Designing a minibinder against Acinetobacter TonB

The target is the energy transducer TonB from Acinetobacter, or possibly one domain of it. TonB proteins relay energy from the inner membrane to outer-membrane transporters.

Target sequence: MLKNLIIFTLFFSLIGCATTKNEIFLDRILGLKTKSILYNGKEYNYIDKGGISFNPWLQLPTIKYDHTLLGNKSSSLIALILIDTEGKVEKVEIVKSSGFTEIDNATIEQVVNTAKSKVWTIKGKPIRFATYQKFVFYPF

Starting binder, 88 residues: MEIILYKFKIKKPDEESIKEAVKEVLKEEGRNPDDYVISKMVVFKSDGIKEYDFPVFKKEKDGSEDWALQAYAFQIGENELLVGLKPQ

Modelled complex:
């Protein structure tokens, strides 16, 4: 009796594996499963912090730009930023432009050159990571 | 929160075709796609599954664009996607 019940329970658990596949997609949307991006043969773990609330910076990026491009209105961009195991910015990918090529290019160059991130660890080991960051540009 | 995944058949998983699927999901969820800006595609991978991600911005009346949604498209076959939206 117990032997047959164990086999039956195992088959129901295996049938549940098809449902587990759908849970993987939901878990990735909810941020409960990690995902990564490959850059120059290296994996960067995605960190989902919901926009601008995540502050990885030990040294804030310094972005000099021509404020007169903006007229009277602020602008913003969103970038995906790839950071290495030492907290160095390796790549800035603009995913939502400021609307100004000069500002976008200044951001790419100057974030790489001026910013430094905290070193993020998993189980005491430094990781490479990717995160979205918003940059706001003021006309004044 | 309820997340619905919508299945699409596409000819190829290029950025333009996937953005069109995201627009259809916006419509299915009662959102006018003209009120939104779909950003540049970012490609992630994990466990052999490609995922196409899009920050999605809502256009406000004052001209600002707020990061309102994230769109996710999972490649589940050569010509087949599962697409969903998540509030930010």
């Amino acid at each position: 009796m117990l032997k047959n019940l164990i086999i039956f329970t195992l088959f129901f658990s295996l049938i549940g594996c098809a449902t587990t596949k759908n849970e993987i997609f939901l878990d990735r949307i909810l941020g409960l499963k990690t995902k990564s991006i490959l850059y120059n043969g290296k994996e960067y773990n995605y960190i989902d912090k919901g926009g601008i609330s995540f502050n990885p910076w030990l040294q804030l990026p310094t972005i000099k730009y021509d404020h007169t491009l903006l007229g009277n209105k602020s602008s913003s961009l969103i970038a995906l930023i790839l950071i290495d195991t030492e907290g160095k910015v390796e790549k800035v990918e603009i995913v939502k432009s400021s609307g100004f090529t000069e500002i976008d290019n200044a951001t790419i160059e100057q974030v790489v050159n001026t910013a430094k991130s905290k070193v993020w660890t998993i189980k005491g080991k430094p990781i490479r990571f990717a995160t979205y960051q918003k940059f706001v540009f003021y006309p004044f | 929160m309820e997340i619905i995944l919508y299945k699409f058949k596409i000819k190829k998983p290029d950025e333009e075709s996937i953005k069109e699927a995201v627009k259809e999901v916006l419509k299915e969820e009662g959102r006018n796609p003209d009120d939104y800006v779909i950003s540049k595609m970012v490609v992630f991978k994990s466990d052999g599954i490609k995922e196409y991600d899009f920050p999605v911005f809502k256009k406000e009346k004052d001209g600002s664009e707020d990061w309102a949604l994230q769109a996710y498209a999972f490649q589940i076959g050569e010509n087949e996607l599962l697409v969903g939206l998540k509030p930010q």

The starting binder covers a greasy target segment from Phe25 to Leu30, the strand from Lys35 to Ile37, and a surface where Ile78, Leu80, Val95 and Tyr132 lie beside Glu93 and Lys96. All structures and binding effects here are computational predictions, not experimental measurements.

Each step is made from, and compared with, the best design so far. Substituted residues belong to the binder, and the partners they touch belong to the target.

Problem 1. Val42 packs against Leu80 and Tyr132, Trp67 meets Gly51, Ile78 and Tyr132, and Gln88 has no steady partner. What does V42W/W67L/Q88S do?

Solution. The variant is predicted to bind much more weakly, with no reliable docking position. Tryptophan may crowd position 42, while leucine may cover too little of the surface under Trp67.

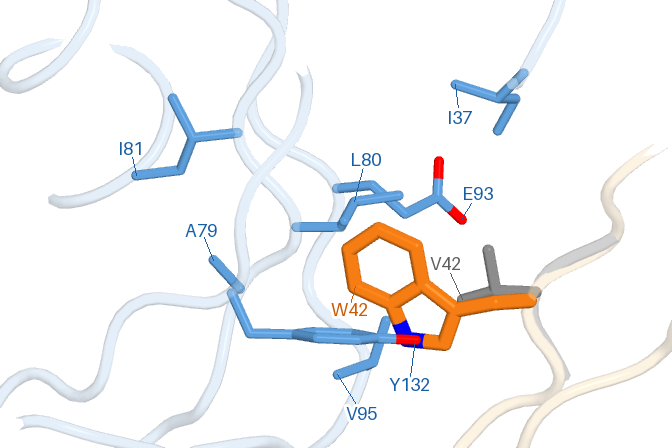
V42W on the earlier pose near target Leu80 and Tyr132, with the old side chain gray, the new one orange and target residues blue. Dashes in these pictures mark polar contacts in a single prediction; the description keeps to bonds found in a majority of the models.

Problem 2. Phe44 lies against Lys35, Ser36, Ile37 and Tyr46. Ser46 touches Lys35 and hydrogen-bonds with Arg28 and Thr34. How does F44N/S46E fare?

Solution. Predicted binding is far weaker, and no convincing complex forms. A small polar amide is probably a poor replacement for a ring with so many neighbors, though Glu46 may share the blame.

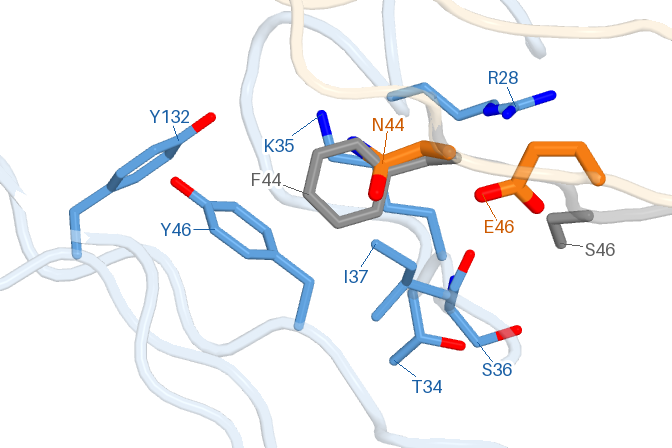
F44N and S46E on the earlier pose, near target Thr34, Lys35, Ile37 and Tyr46.

Problem 3. Ile49 rests on Phe25 and Arg28, and Asp53 forms a salt bridge with Lys35. What follows from I49T/D53N?

Solution. This design is predicted to bind more weakly. The binder shifts, Thr49 has no lasting contact, and Asn53 hydrogen-bonds to Tyr132. That bond and others gained elsewhere apparently do not repay the lost packing and charge pairing.

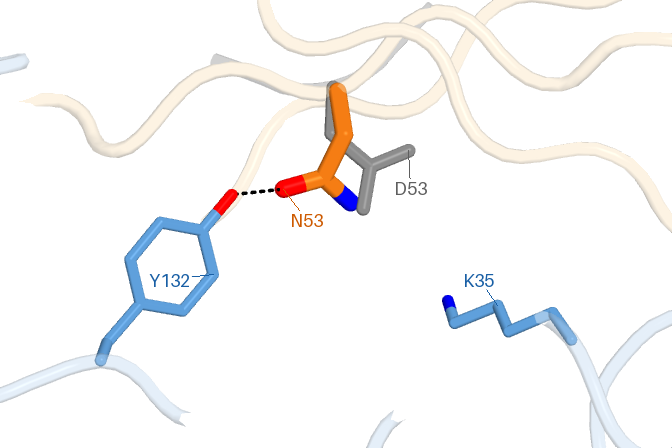
D53N near target Lys35 and Tyr132, with the old binder overlaid on the new pose.

Problem 4. Glu51 forms salt bridges with Arg28 and Lys35, while Leu82 packs against Phe25. What is the effect of E51R/L82E?

Solution. The model predicts much weaker binding and cannot place the binder with confidence. Arginine would face two positive side chains, and glutamate would put a charge against a nonpolar ring. Either could be costly.

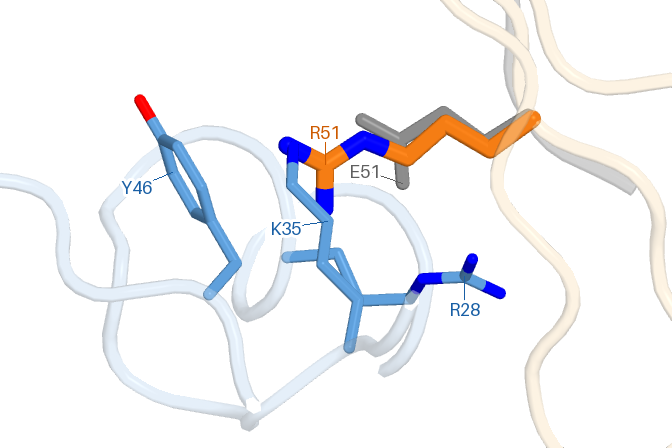
E51R on the earlier pose, near target Arg28, Lys35 and Tyr46.

Problem 5. Ser39 grazes Val95 and Lys96, Ser46 bonds with Arg28 and Thr34, and Phe74 sits against Phe25, Arg28 and Ile29. How does S39Y/S46N/F74Y compare?

Solution. It is predicted to bind more tightly and becomes the best design so far. In a shifted pose, Tyr39 packs on Lys96, Asn46 on Leu32 and Lys35, and Tyr74 on Leu30. The binder's Phe44 also reaches Leu80, and its Asp47 reaches Leu32. The new packing seems to outweigh the contacts given up, but no single substitution can take the credit.

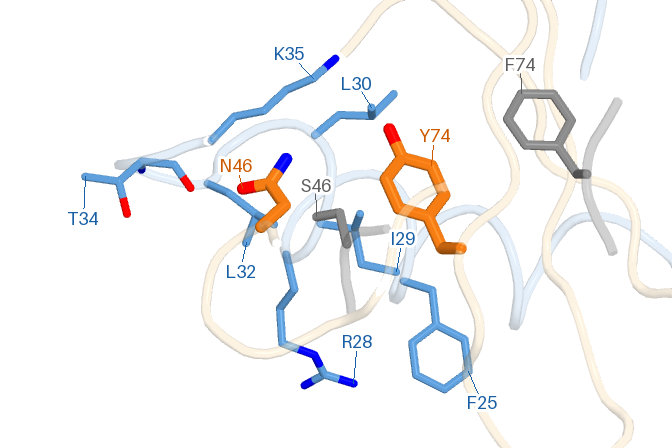
S46N and F74Y near target Arg28, Leu30, Leu32 and Lys35.

Problem 6. Glu51 now pairs with Lys35 alone, and Tyr74 leans on Leu30. What happens with E51W/Y74T?

Solution. The variant is predicted to bind far more weakly and has no dependable pose. Tryptophan cannot supply the negative charge, and threonine is probably too short to stand in for the ring.

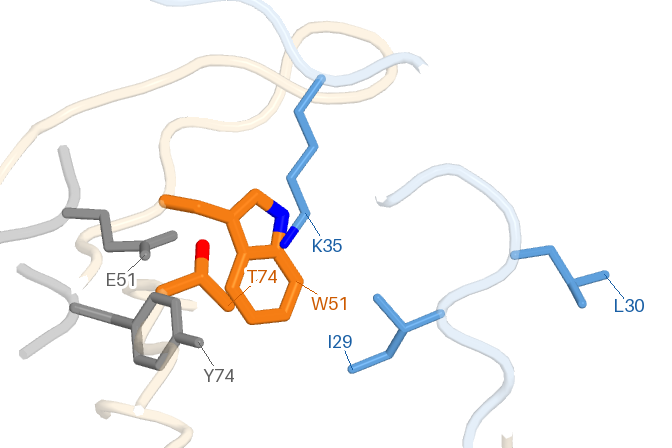
E51W and Y74T near target Ile29, Leu30 and Lys35.

Problem 7. Glu2 brushes the target's Phe8. Lys40 forms a salt bridge with Glu93 and a backbone hydrogen bond with Val95, and Asp53 pairs with Lys35. What does E2D/K40V/D53T do?

Solution. Much weaker binding is predicted, with the binder's placement uncertain. Removing two salt bridges at once is a likelier cause than shortening a peripheral acid.

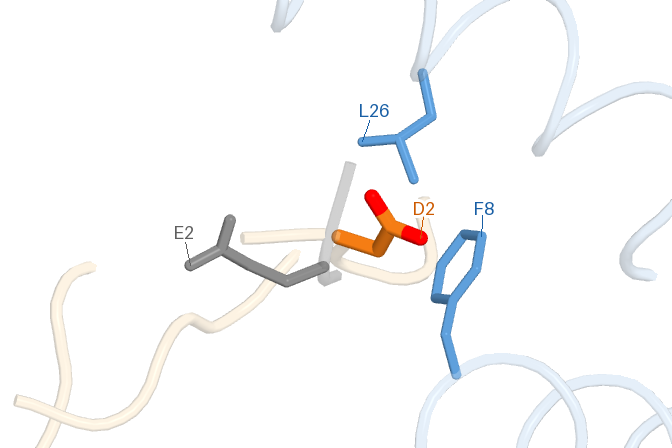
E2D on the earlier pose, near target Phe8 and Leu26.

Problem 8. Tyr39 packs against Lys96, while Ile76 now has no steady target contact. How does Y39Q/I76D fare?

Solution. It is predicted to bind much more weakly. Gln39 still meets Lys96 and Asp76 makes no steady contact, so the local contacts explain little. However, the pose shifts, packing on Leu32 and between binder Phe44 and Leu80 is lost, and binder Lys86 approaches the like-charged Lys35. An acid at position 76 may unsettle the binder's own sheet.

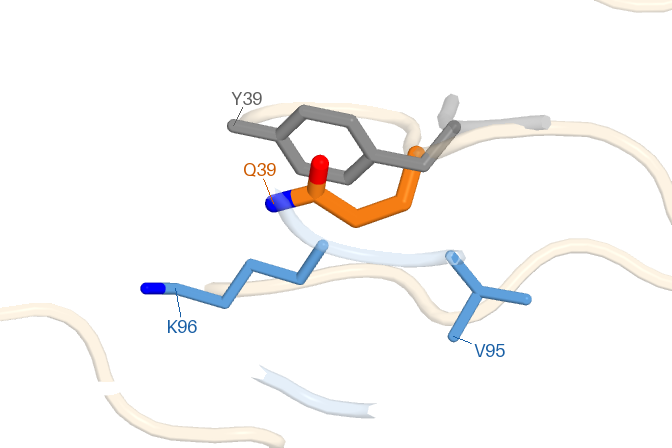
Y39Q near target Val95 and Lys96.

Problem 9. Phe44 spans Lys35, Ser36, Ile37, Tyr46 and Leu80. Asp47 touches Leu32 and hydrogen-bonds to Thr34. What comes of F44V/D47S?

Solution. Predicted binding weakens. Val44 keeps only Lys35 and Tyr46, Ser47 rests on Lys33 without the bonds to Thr34, and the shifted binder loses the salt bridge from its Asp53. Valine seems too small for this spot, although the lost hydrogen bonds may matter too.

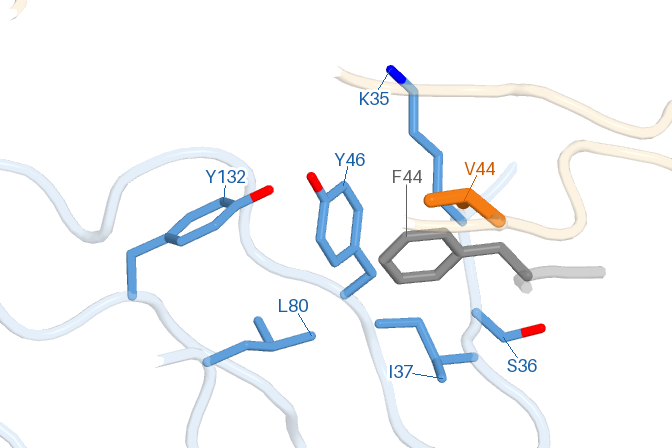
F44V near target Lys35, Ile37, Tyr46 and Leu80.

Problem 10. Pro55 packs against Val95, and Tyr74 against Leu30. What is the effect of P55A/Y74R?

Solution. The design is predicted to bind far more weakly, and no trustworthy pose emerges. Alanine offers less surface and rigidity than proline, and a charged arginine probably suits the leucine less well than a ring does.

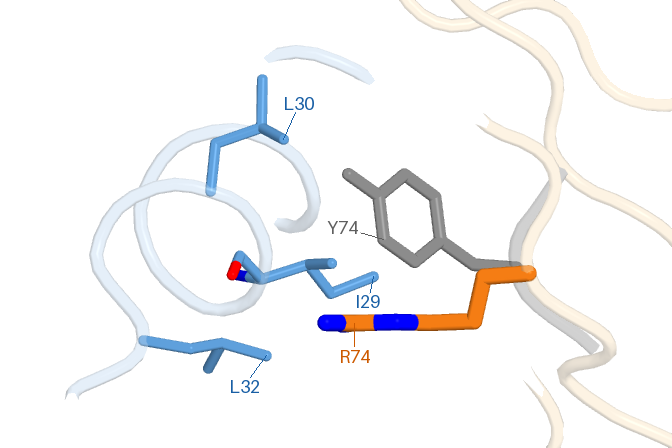
Y74R on the earlier pose, near target Ile29, Leu30 and Leu32.

Problem 11. Ile3 only skims the target's Phe8 and Leu26, and Leu82 no longer has a steady partner. What does I3M/L82F do?

Solution. Tighter binding is predicted, and both substitutions are carried forward. The pose shifts and Phe82 packs against Phe25, while Met3 just grazes Leu26. The meeting of two aromatic rings is a plausible source of the gain, though it is not tested alone.

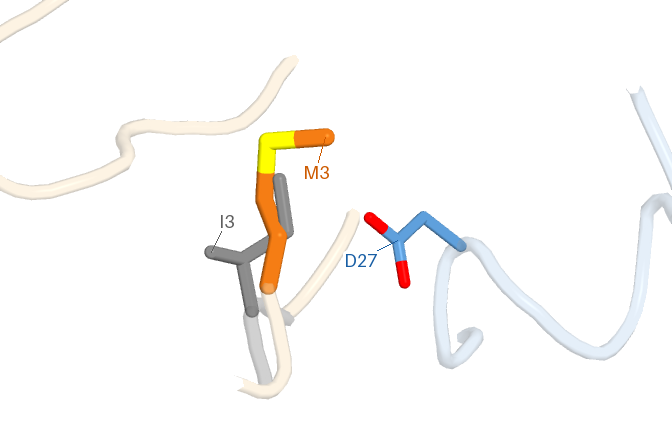
I3M near target Asp27, with the old binder overlaid on the new pose.

Problem 12. Glu2 now rests on Leu26, and Phe57 on Ile78 and Lys96. How does E2F/F57L compare?

Solution. This variant is predicted to bind more tightly and takes over as the best design so far. Phe2 packs on Arg28, and Leu57 keeps both partners. The binder's Met3 gains a backbone hydrogen bond to Asp27, its Leu5 packs on Asp27, and its Phe8 reaches Ala18. A ring lying against arginine may help settle the binder's N-terminus along the target.

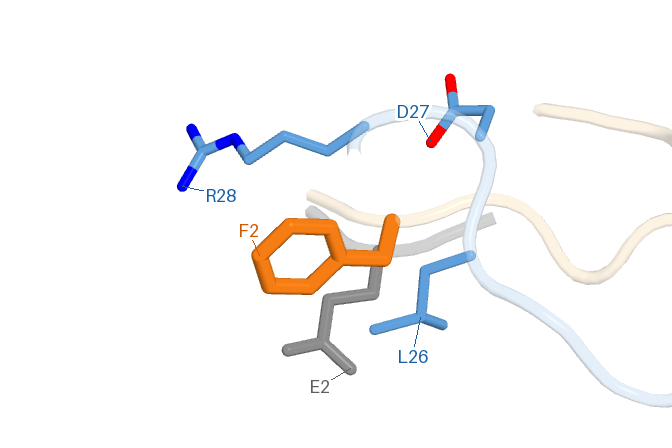
E2F near target Leu26, Asp27 and Arg28.

Problem 13. Ala21 lightly touches Cys17, and Trp67 covers Ile78 and Tyr132. What follows from A21E/W67V?

Solution. The prediction is for much weaker binding. Neither new residue holds a steady contact, and binder Phe8 leaves Ala18 and Thr19, although binder Glu65 gains a salt bridge to Lys96. Together with step 1, this suggests that position 67 needs a large ring.

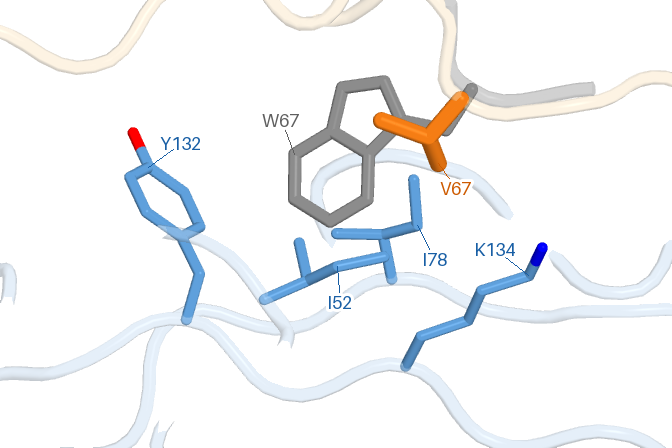
W67V near target Ile78 and Tyr132.

Problem 14. The binder's Phe8 lies on Ala18 and Thr19, and Phe82 on Phe25. What happens with F8M/F82Y?

Solution. Predicted binding is essentially unchanged, and the substitutions are not kept. Met8 only brushes Thr20, while Tyr82 packs on Leu30. These positions may be tolerant, or a loss at one may offset a gain at the other.

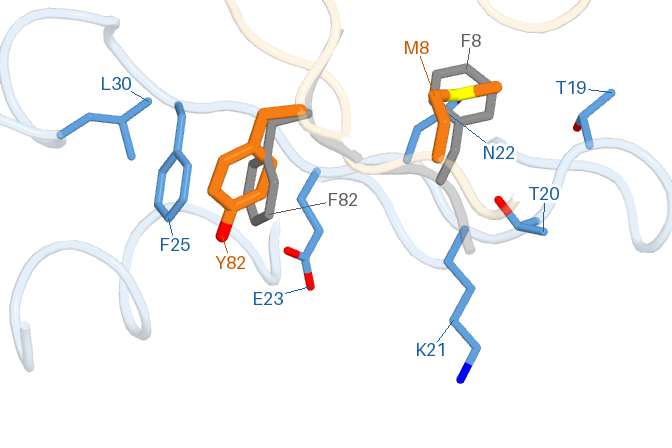
F82Y and F8M near target Thr19, Thr20, Phe25 and Leu30.

Problem 15. Phe44 still bridges the Lys35 strand, Tyr46 and Leu80, while Asp62 makes a glancing contact with Lys73. How does F44A/D62E fare?

Solution. It is predicted to bind much more weakly, without a credible pose. D62E is conservative, so the space left by the ring is the likelier cause, in keeping with the asparagine and valine variants.

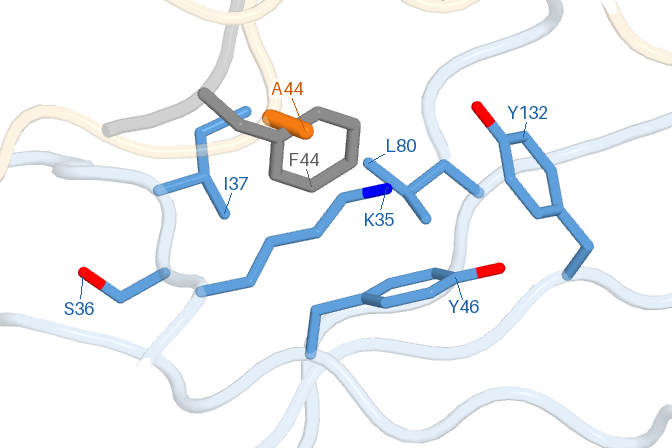
F44A on the earlier pose, near target Lys35, Ile37, Tyr46 and Leu80.

Problem 16. Ile10 grazes Gly16 and Cys17. Val42 lightly touches Ile37, Leu80, Val95 and Tyr132, and Leu57 packs on Ile78 and Lys96. What does I10Q/V42I/L57F do?

Solution. Binding is predicted to be far weaker. Gln10 has no steady contact, Ile42 presses on Leu80, Glu93 and Val95, and Phe57 keeps the same partners. The pose shifts, and binder Phe2 and Met3 lose their hold on Arg28 and Asp27. Extra bulk at position 42 may displace the binder, but the other substitutions could contribute.

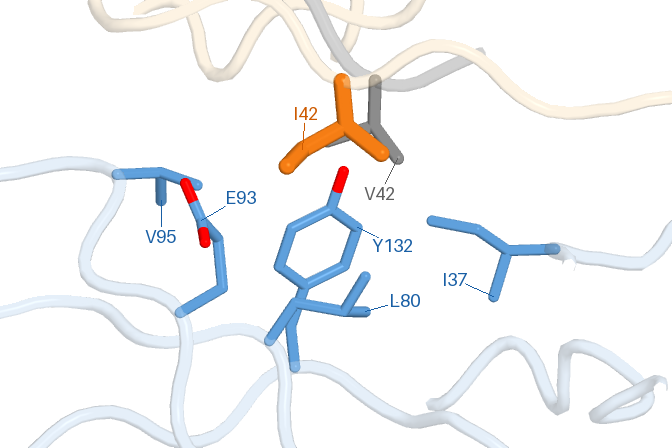
V42I near target Leu80, Glu93 and Val95.

Problem 17. Val43 has only a faint contact with Ile37, and Glu65 with Lys96. What is the effect of V43M/E65Y?

Solution. The variant is predicted to bind much more weakly, and no clear docking position is found. Such marginal contacts do not explain so large a loss.

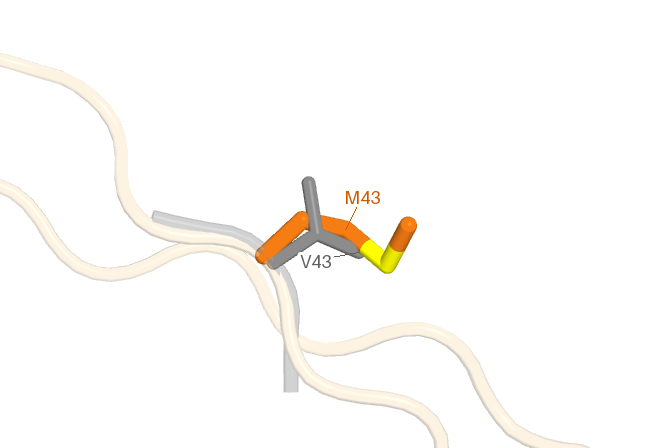
V43M on the earlier pose, with no target residue close enough to be drawn.

The best design overall comes from step 12 and carries E2F/I3M/S39Y/S46N/F57L/F74Y/L82F. It is predicted to bind much more tightly than the starting binder, with a confidently modelled interface.

Final sequence: MFMILYKFKIKKPDEESIKEAVKEVLKEEGRNPDDYVIYKMVVFKNDGIKEYDFPVLKKEKDGSEDWALQAYAYQIGENELFVGLKPQ

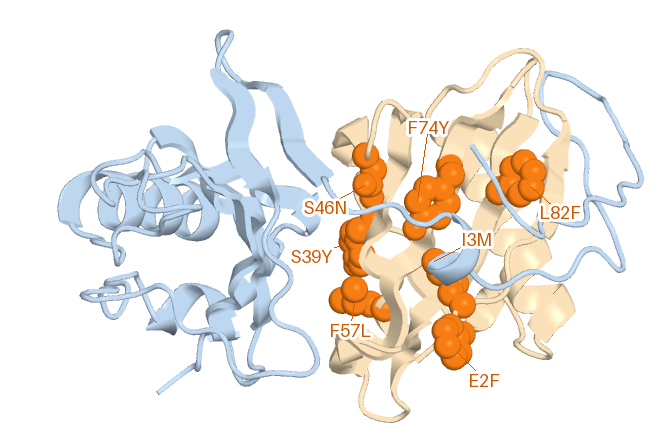
The whole final complex, with the target pale blue, the binder pale orange and side chains that differ from the start as orange spheres.

Because substitutions always come in groups, the preferences at single positions are inferences. The predictions favor large aromatic side chains at binder position 44, against Ile37, Tyr46 and Leu80, and at 67, over Ile78 and Tyr132. They also favor rings at 74 and 82 for the target's Phe25, Leu30 and Leu32, at 39 for Lys96, and at 2 for Arg28.

The favored charges are acids at binder positions 51 and 53 facing Lys35, and a lysine at 40 facing Glu93. Binder Asp47 adds hydrogen bonds to Thr34, and backbone pairing with Ala18, Phe25, Asp27, Ser36 and Val95 aligns the chains. The predictions argue against shrinking the rings at 44, 67 or 74, enlarging binder Val42, removing the salt-bridging charges, or putting a charge in place of the nonpolar and aromatic residues at 74, 76 and 82.